Biochemist: The target is a bacterial thioredoxin family protein.

Target sequence: MNIKVFGACCSKCTMMYGYAEEIIKEQGLDATLDKVTDIKEQMKYGIMSLPALMVDEKVISSGRMLSKKDMEKAICKK

Starting antibody Fv, numbered sequentially along each chain: VH: QVQLVQSGAEVKKPGASVKVSCKASGYDFDDANINWVRQAPGQGLEWMGEIGFHDFAKYYDEKFQGRVTMTRDTSISTAYMELSRLRSDDTAVYYCARIDLRIDTTMDYWGQGTTVTVSS VL: DIQMTQSPSFLSASVGDRVTITCRASQSIDSDLAWYQQKPEKAPKRLIYKASTLDSGVPSRFSGSGSGTEFTLTISSLQPEDFATYYCQQYFKTPLTFGQGTKLEIK

A model of the two together, with the target as the first chain:
């Protein structure tokens, strides 16, 4: 499983990245977590607004901070 | 002109389901998310959930989990909200609204609303 | 979840009055706040987003301010068409939440 959080320095981006770290640890996931700051990669996936979350090449949210609960649902595919 | 046009009013019995449609025009449907908000008679606005430009990107308020399904059909620029196991306190006006993905924003254009009445 | 609390819940005012409605968030939402106007039997209309940015076509008598947890909608000189219910709404994180509303009526 690959998880990407798009955004560098915004408070929402930092919080979402932290949520992802906690979810991976708490759920014991075999996952990689990337913080993506490269505008070329952002544009490759059609991401127009930050923060954004991507799980296994699927854009889950863009321009919207998810609660940790909603991130867990998206990452664990409930 | 951005426009969201919803399906007509519905009367349902308890236990039934309702599916409300929201047809978008005046913008590229994939440039925005669709949100659903309801309003019971004389009450405030209650967010139900959001469907993103991929069907997988769906977020429902916890109180509707297990009863609500949101879908979209890009080929006809239409979003749908289906609420199952209806009860009398689901009587409300149901709105769709879009969120433009190109900017950091929230619901800007709203449908006209769909009245759903649940009574025996 | 982020709770949004508006005050007052009800306000009676005259044409020409300066009106202020406040909205408090239970935790910081930065500036991710919108204000909506709703008239009876109509869909809400967004007036302001990002706490202080007026939507196109919204009269300049409307203004928004605030950040963090406290926000204000001001109507500098109330007009007859401004009698409506007003809602604040946060979009900092899911679930999106609205204030309970402020009904503004003619005195």
């Amino acid at each position: 499983m690959n998880i990407k959080v798009f955004g560098a320095c915004c408070s929402k981006c930092t919080m979402m990245y932290g949520y992802a770290e906690e979810i991976i640890k708490e759920q014991g996931l075999d996952a990689t977590l990337d913080k993506v700051t490269d505008i070329k990669e952002q544009m490759k996936y059609g991401i127009m607004s930050l923060p954004a979350l991507m799980v296994d090449e699927k854009v889950i949210s863009s321009g919207r901070m998810l609660s940790k609960k909603d991130m867990e649902k998206a990452i664990c595919k409930k | 002109q951005v426009q969201l046009v919803q399906s007509g009013a519905e009367v349902k019995k308890p236990g039934a389901s309702v599916k409300v449609s929201c047809k978008a025009s005046g913008y590229d449907f994939d440039d925005a998310n669709i949100n659903w908000v309801r309003q019971a008679p004389g009450q405030g606005l209650e967010w139900m959930g959001e469907i993103g430009f991929h069907d997988f990107a769906k977020y429902y308020d916890e109180k509707f989990q297990g009863r609500v399904t949101m879908t979209r059909d890009t080929s006809i620029s239409t979003a749908y909200m289906e609420l199952s196991r209806l009860r009398s306190d689901d009587t409300a006006v149901y709105y769709c609204a879009r969120i433009d993905l190109r900017i950091d924003t929230t619901m800007d254009y709203w449908g006209q609303g769909t009245t759903v009445t649940v009574s025996s | 979840d982020i709770q949004m609390t508006q005050s007052p819940s009800f306000l009676s005012a005259s044409v020409g009055d300066r009106v202020t409605i406040t909205c408090r968030a239970s935790q910081s939402i930065d500036s991710d706040l919108a204000w909506y106007q709703q008239k009876p039997e109509k869909a809400p209309k967004r007036l302001i987003y990002k706490a202080s940015t007026l939507d196109s076509g919204v009269p300049s008598r409307f203004s928004g301010s605030g950040s963090g947890t406290e926000f204000t909608l001001t109507i500098s000189s109330l007009q007859p068409e401004d009698f409506a219910t007003y809602y604040c709404q946060q979009y900092f994180k899911t679930p999106l939440t609205f204030g309970q509303g402020t009904k503004l009526e003619i005195k």

Structural biologist: All the structures and binding effects here are computed predictions, not experimental measurements.

Biochemist: Light F92 rests against target K12, M15 and M65. Is light F92L affinity-enhancing, affinity-reducing or affinity-neutral?

Structural biologist: Strongly affinity-reducing, by prediction. The mutant cannot be placed reliably on the target, so its contacts are unknown. Leucine probably lacks the broad aromatic face needed to cover two methionines and a lysine's hydrocarbon stem. The starting design remains the incumbent.

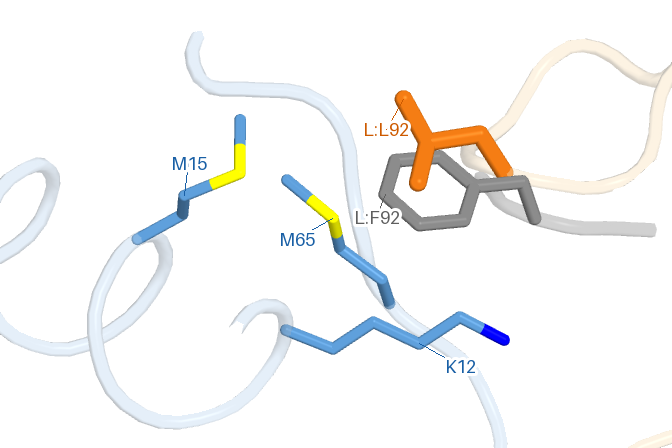
Light F92L beside target K12, M15 and M65, with the old side chain gray, the new one orange and target residues blue. Here and below, any dashes link polar atoms that lie close in one sampled model; only those that persist from model to model count as bonds in the text.

Biochemist: Light D30 hydrogen-bonds to target S11. Up, down or flat: where does binding go with light D30S?

Structural biologist: Far down in the prediction, with no dependable binding geometry. Serine can also hydrogen-bond, but it may be too short, or a poor substitute for a charged acceptor.

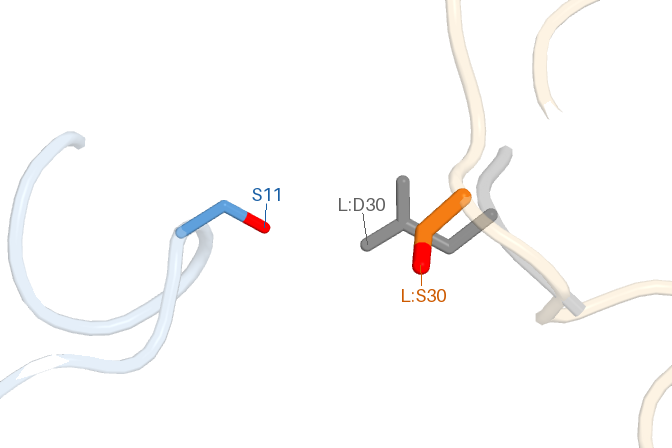
Light D30S beside target S11.

Biochemist: Light K93 lies against target M65, and light L96 against target R64. What's the outcome of light K93S with light L96F?

Structural biologist: No meaningful shift is predicted, so the incumbent stays. Serine keeps the M65 contact, while phenylalanine only grazes R64. Light T94 loses its packing against target R64, and heavy Y59 gains some against target S61. Gains and losses may cancel.

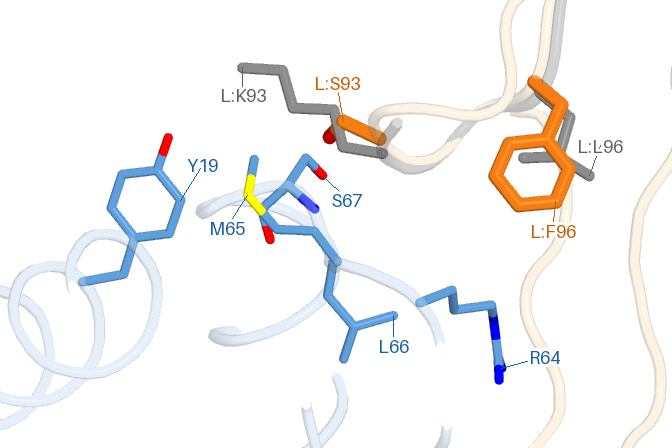
Light K93S and L96F with target Y19, R64, M65, L66 and S67.

Biochemist: Heavy D104 just brushes target K12. Is heavy D104I predicted to improve on the incumbent?

Structural biologist: No, it is a large step backward, and no trustworthy complex emerges. So slight a contact hardly explains that. Aspartate may offer longer-range attraction to the lysine, or help shape CDR-H3.

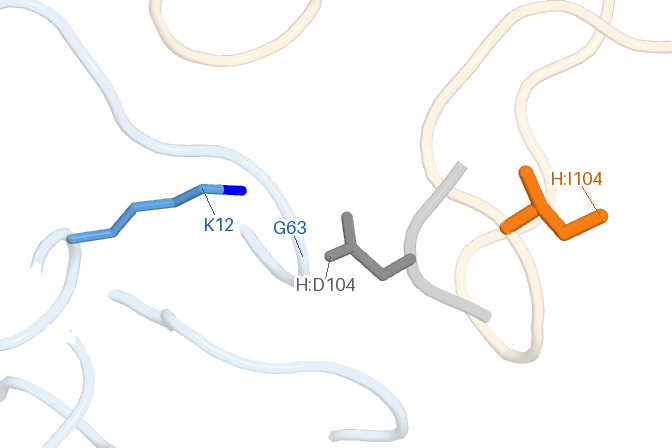
Heavy D104I overlaid on the incumbent's pose, with target K12 and G63.

Biochemist: Light T94 touches target R64, pairs backbone to backbone with M65, and hydrogen-bonds to D70 and the S67 backbone. Does binding get worse or better with light T94V plus heavy D104R, at that position near target K12?

Structural biologist: Much worse, most likely, and the prediction leaves the placement unresolved. Valine has threonine's shape without its hydroxyl, while arginine puts positive charge near a lysine. Either could be responsible.

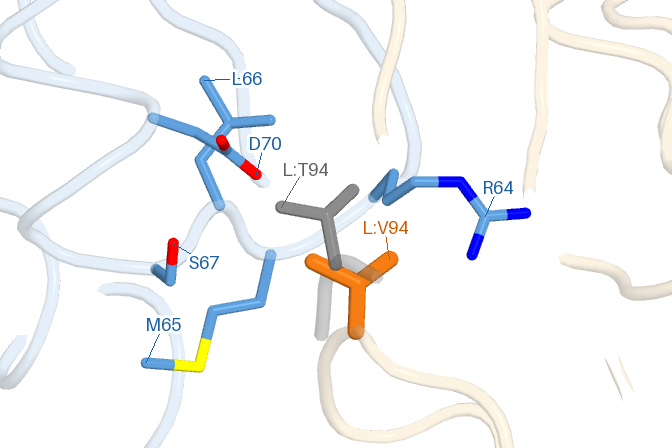
Light T94V among target R64, M65, L66, S67 and D70.

Biochemist: Heavy I103 makes marginal contact with target S49. How do you categorise heavy I103V paired with the same light T94V?

Structural biologist: Sharply affinity-reducing, as computed, again without a reliable structure. Both mutants carrying light T94V fare badly, which suggests that its hydroxyl matters, but neither isolates that mutation.

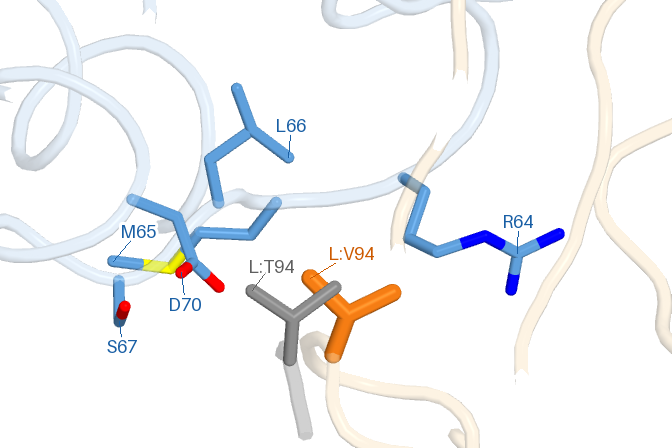
Light T94V with target R64 through S67, and D70.

Biochemist: Heavy I99 only skims target R64. Up, down or flat for heavy I99A?

Structural biologist: Up, in predicted binding, and this mutant becomes the incumbent. Alanine also only skims R64, but heavy T105 gains a backbone hydrogen bond to that arginine. Heavy Y59 trades packing against target D70 for S61, heavy L101 loses target M48, and light D30 loses its bond to target S11. The benefit looks indirect: a smaller side chain may let CDR-H3 settle around the arginine.

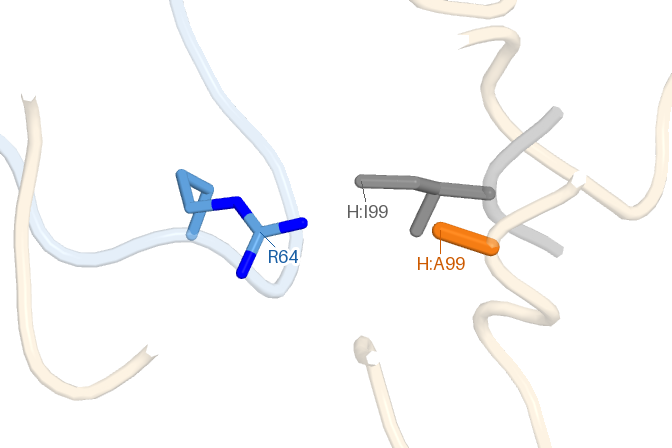
Heavy I99A beside target R64.

Biochemist: In this incumbent, light K93 hydrogen-bonds to target Y19 and leans on M65. What's the outcome of light K93S alone?

Structural biologist: A predicted improvement, and it is carried forward. Serine keeps M65 and gives up the Y19 bond, so the contacts don't explain the gain. Shedding a flexible positive side chain may help near a surface rich in basic residues. The earlier neutral pairing included light L96F and lacked heavy I99A, and either difference could matter.

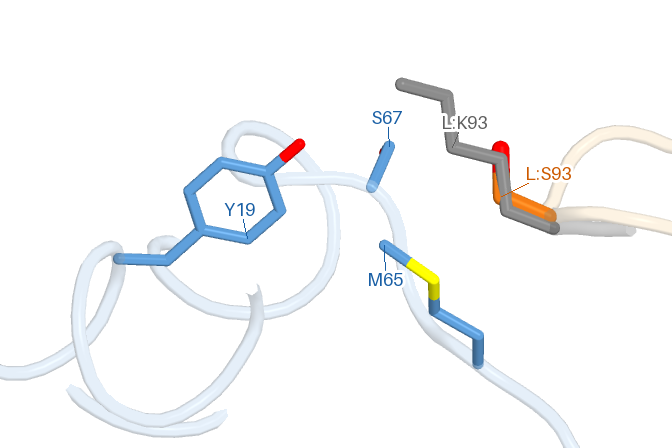
Light K93S with target Y19, M65 and S67.

Biochemist: Heavy Y59 hydrogen-bonds to the backbone of target I60 and sits against L66. Is heavy Y59F an improvement on the incumbent?

Structural biologist: No, predicted binding is roughly equal, so tyrosine stays. Phenylalanine loses the hydrogen bond but nestles against both I60 and L66. The ring seems to matter more than the hydroxyl on this hydrophobic patch.

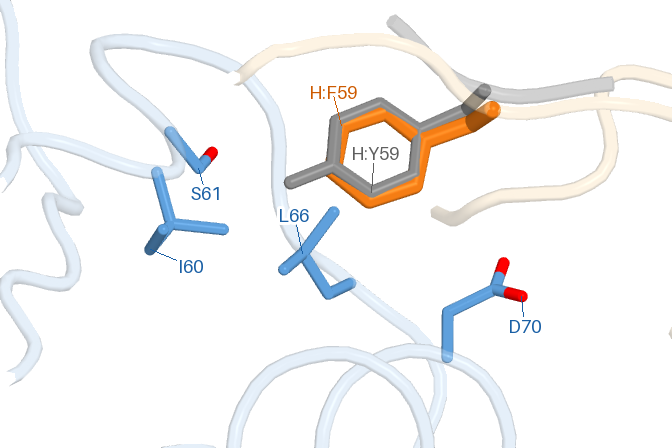
Heavy Y59F with target I60, S61, L66 and D70.

Biochemist: Heavy E50 forms a salt bridge with target R64, and light S93 contacts target M65. Is binding worse or better with heavy E50V and light S93R?

Structural biologist: Much worse, the prediction says, with no convincing bound arrangement. Valine cannot make the salt bridge, and arginine returns a long positive side chain to light position 93. Their effects cannot be separated here.

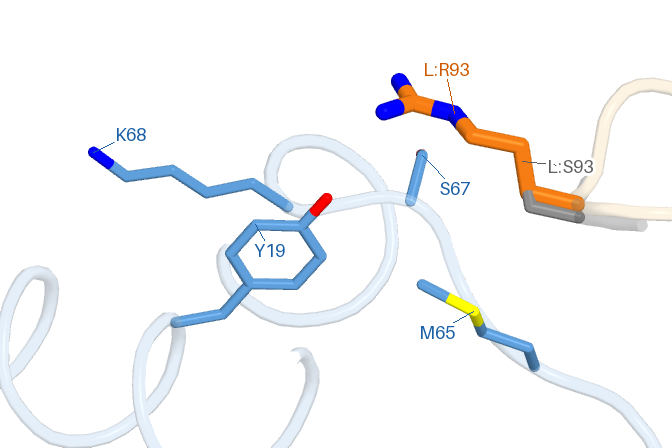
Light S93R overlaid on the incumbent's pose, with target Y19, M65, S67 and K68.

Biochemist: Heavy N33 has no consistent target contact, while light L96 lies along target R64. Which category fits heavy N33D with light L96F?

Structural biologist: Affinity-reducing, by a wide predicted margin. Yet aspartate adds a salt bridge to R64, and phenylalanine keeps contact with it, though light T94 no longer does. The contacts explain this poorly. Perhaps an extra acid and a bulkier ring disturb an arginine that is already well accommodated.

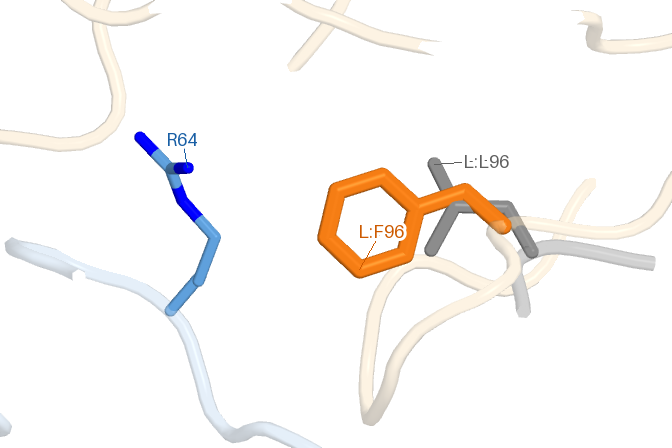
Light L96F beside target R64.

Biochemist: Neither heavy D31 nor heavy F53 touches the target steadily in the incumbent. Up, down or flat for heavy D31V with heavy F53I?

Structural biologist: Up, as modelled, and both join the incumbent. Valine meets target M48, and isoleucine brushes target G46 and M48. Heavy T105 replaces heavy L101 against target G63, and light S93 exchanges its contact with target M65 for a hydrogen bond to the S67 backbone. A nonpolar partner plausibly suits methionine better than an acid does, though the credit belongs to the pair.

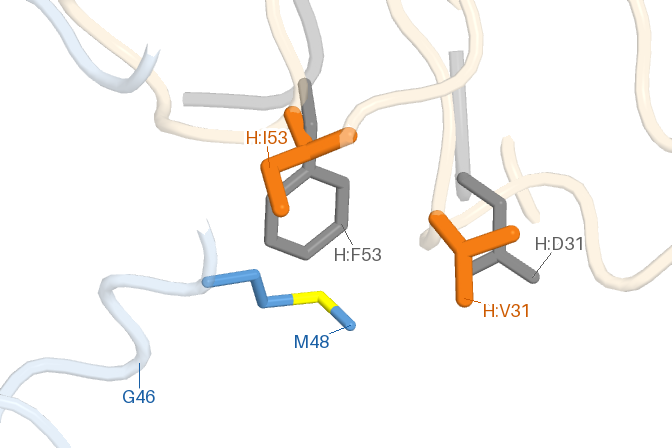
Heavy D31V and F53I with target G46 and M48.

Biochemist: Light Y91 has only glancing contact with target K12 and R64. Is light Y91I predicted to be an improvement?

Structural biologist: No, a long step backward. Isoleucine makes the same faint contacts, but the neighbours change. Heavy V31 loses target M48, heavy T105 loses target G63, and heavy L101 shifts its packing from target S49 to G63 and R64. Light S93 regains target M65. I infer that the tyrosine supports the adjacent loops in a way isoleucine cannot.

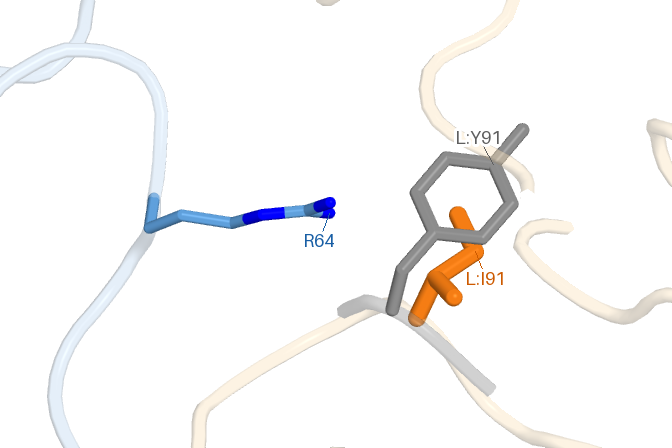
Light Y91I beside target R64.

Biochemist: Heavy A57 scarcely reaches target V59 and I60. Does binding get worse or better with heavy A57L?

Structural biologist: It is expected to get far worse. Leucine does press against target I60 and S61, and light S93 picks up target M65. But heavy L101 loses its packing against target S49, as does heavy T105 against G63. Extra bulk against the target's strand may lever CDR-H3 out of position.

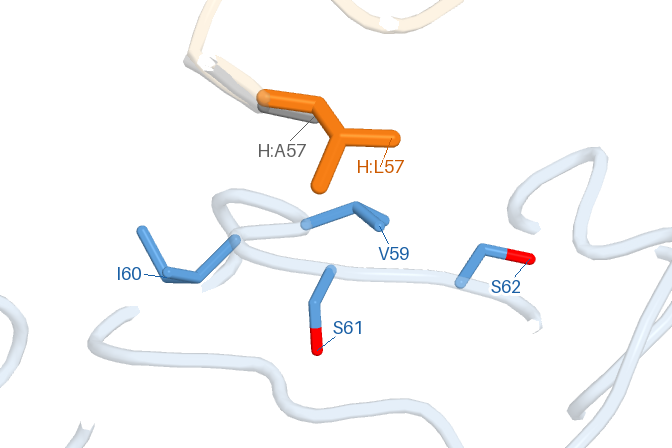
Heavy A57L with target V59, I60, S61 and S62.

Biochemist: Heavy E50 still has its salt bridge to target R64. How do you categorise heavy E50H?

Structural biologist: Severely affinity-reducing in the prediction, with no credible placement. Histidine, like the earlier valine, offers no negative charge. This mutation stands alone, so it points more directly to a need for the salt bridge.

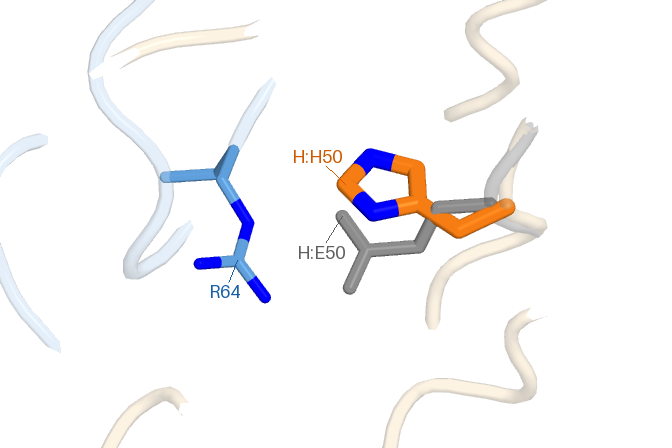
Heavy E50H overlaid on the incumbent's pose, beside target R64.

Biochemist: Which design is best overall?

Structural biologist: The one with heavy D31V, F53I and I99A and light K93S. It is predicted to bind far better than the start, with a confidently modelled interface.

Its sequence: VH: QVQLVQSGAEVKKPGASVKVSCKASGYDFDVANINWVRQAPGQGLEWMGEIGIHDFAKYYDEKFQGRVTMTRDTSISTAYMELSRLRSDDTAVYYCARADLRIDTTMDYWGQGTTVTVSS VL: DIQMTQSPSFLSASVGDRVTITCRASQSIDSDLAWYQQKPEKAPKRLIYKASTLDSGVPSRFSGSGSGTEFTLTISSLQPEDFATYYCQQYFSTPLTFGQGTKLEIK

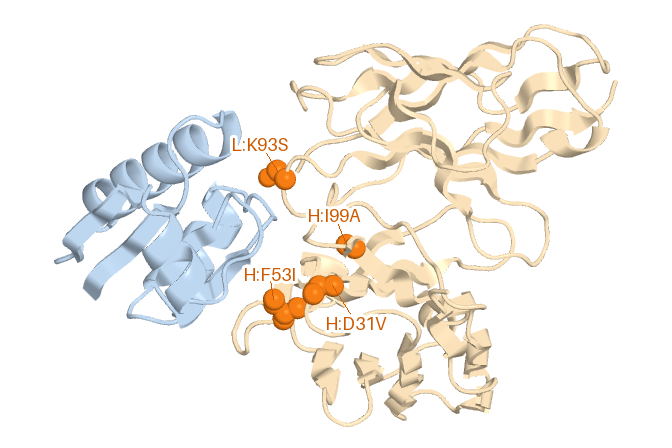
The whole final complex, with the target pale blue, the binder pale orange and side chains that differ from the start as orange spheres.

Biochemist: So what does this target want from a binder?

Structural biologist: The predictions favor a close fit around target R64: glutamate at heavy 50 for the salt bridge, leucine at light 96 alongside, and a backbone hydrogen bond from heavy T105, which appears with a small residue at heavy 99. They favor an aromatic ring at light 92 over target K12, M15 and M65, a small polar residue at light 93, and probably threonine at light 94 for its bonds to target S67 and D70.

Hydrophobic target residues take nonpolar partners: a tyrosine or phenylalanine ring at heavy 59 for I60 and L66, and the heavy V31 and I53 pair near M48. Acids serve the polar ones, with light D30 meeting target S11, light D32 meeting K12, and heavy E62 meeting K69 and K73, although no mutant probes those last two acids.

The predictions argue against removing the acids at heavy 50, heavy 104 or light 30, putting leucine's bulk at heavy 57, or swapping light Y91 for isoleucine. They favor care with residues that hardly touch the target, and new contacts only where the surrounding loops can accommodate them.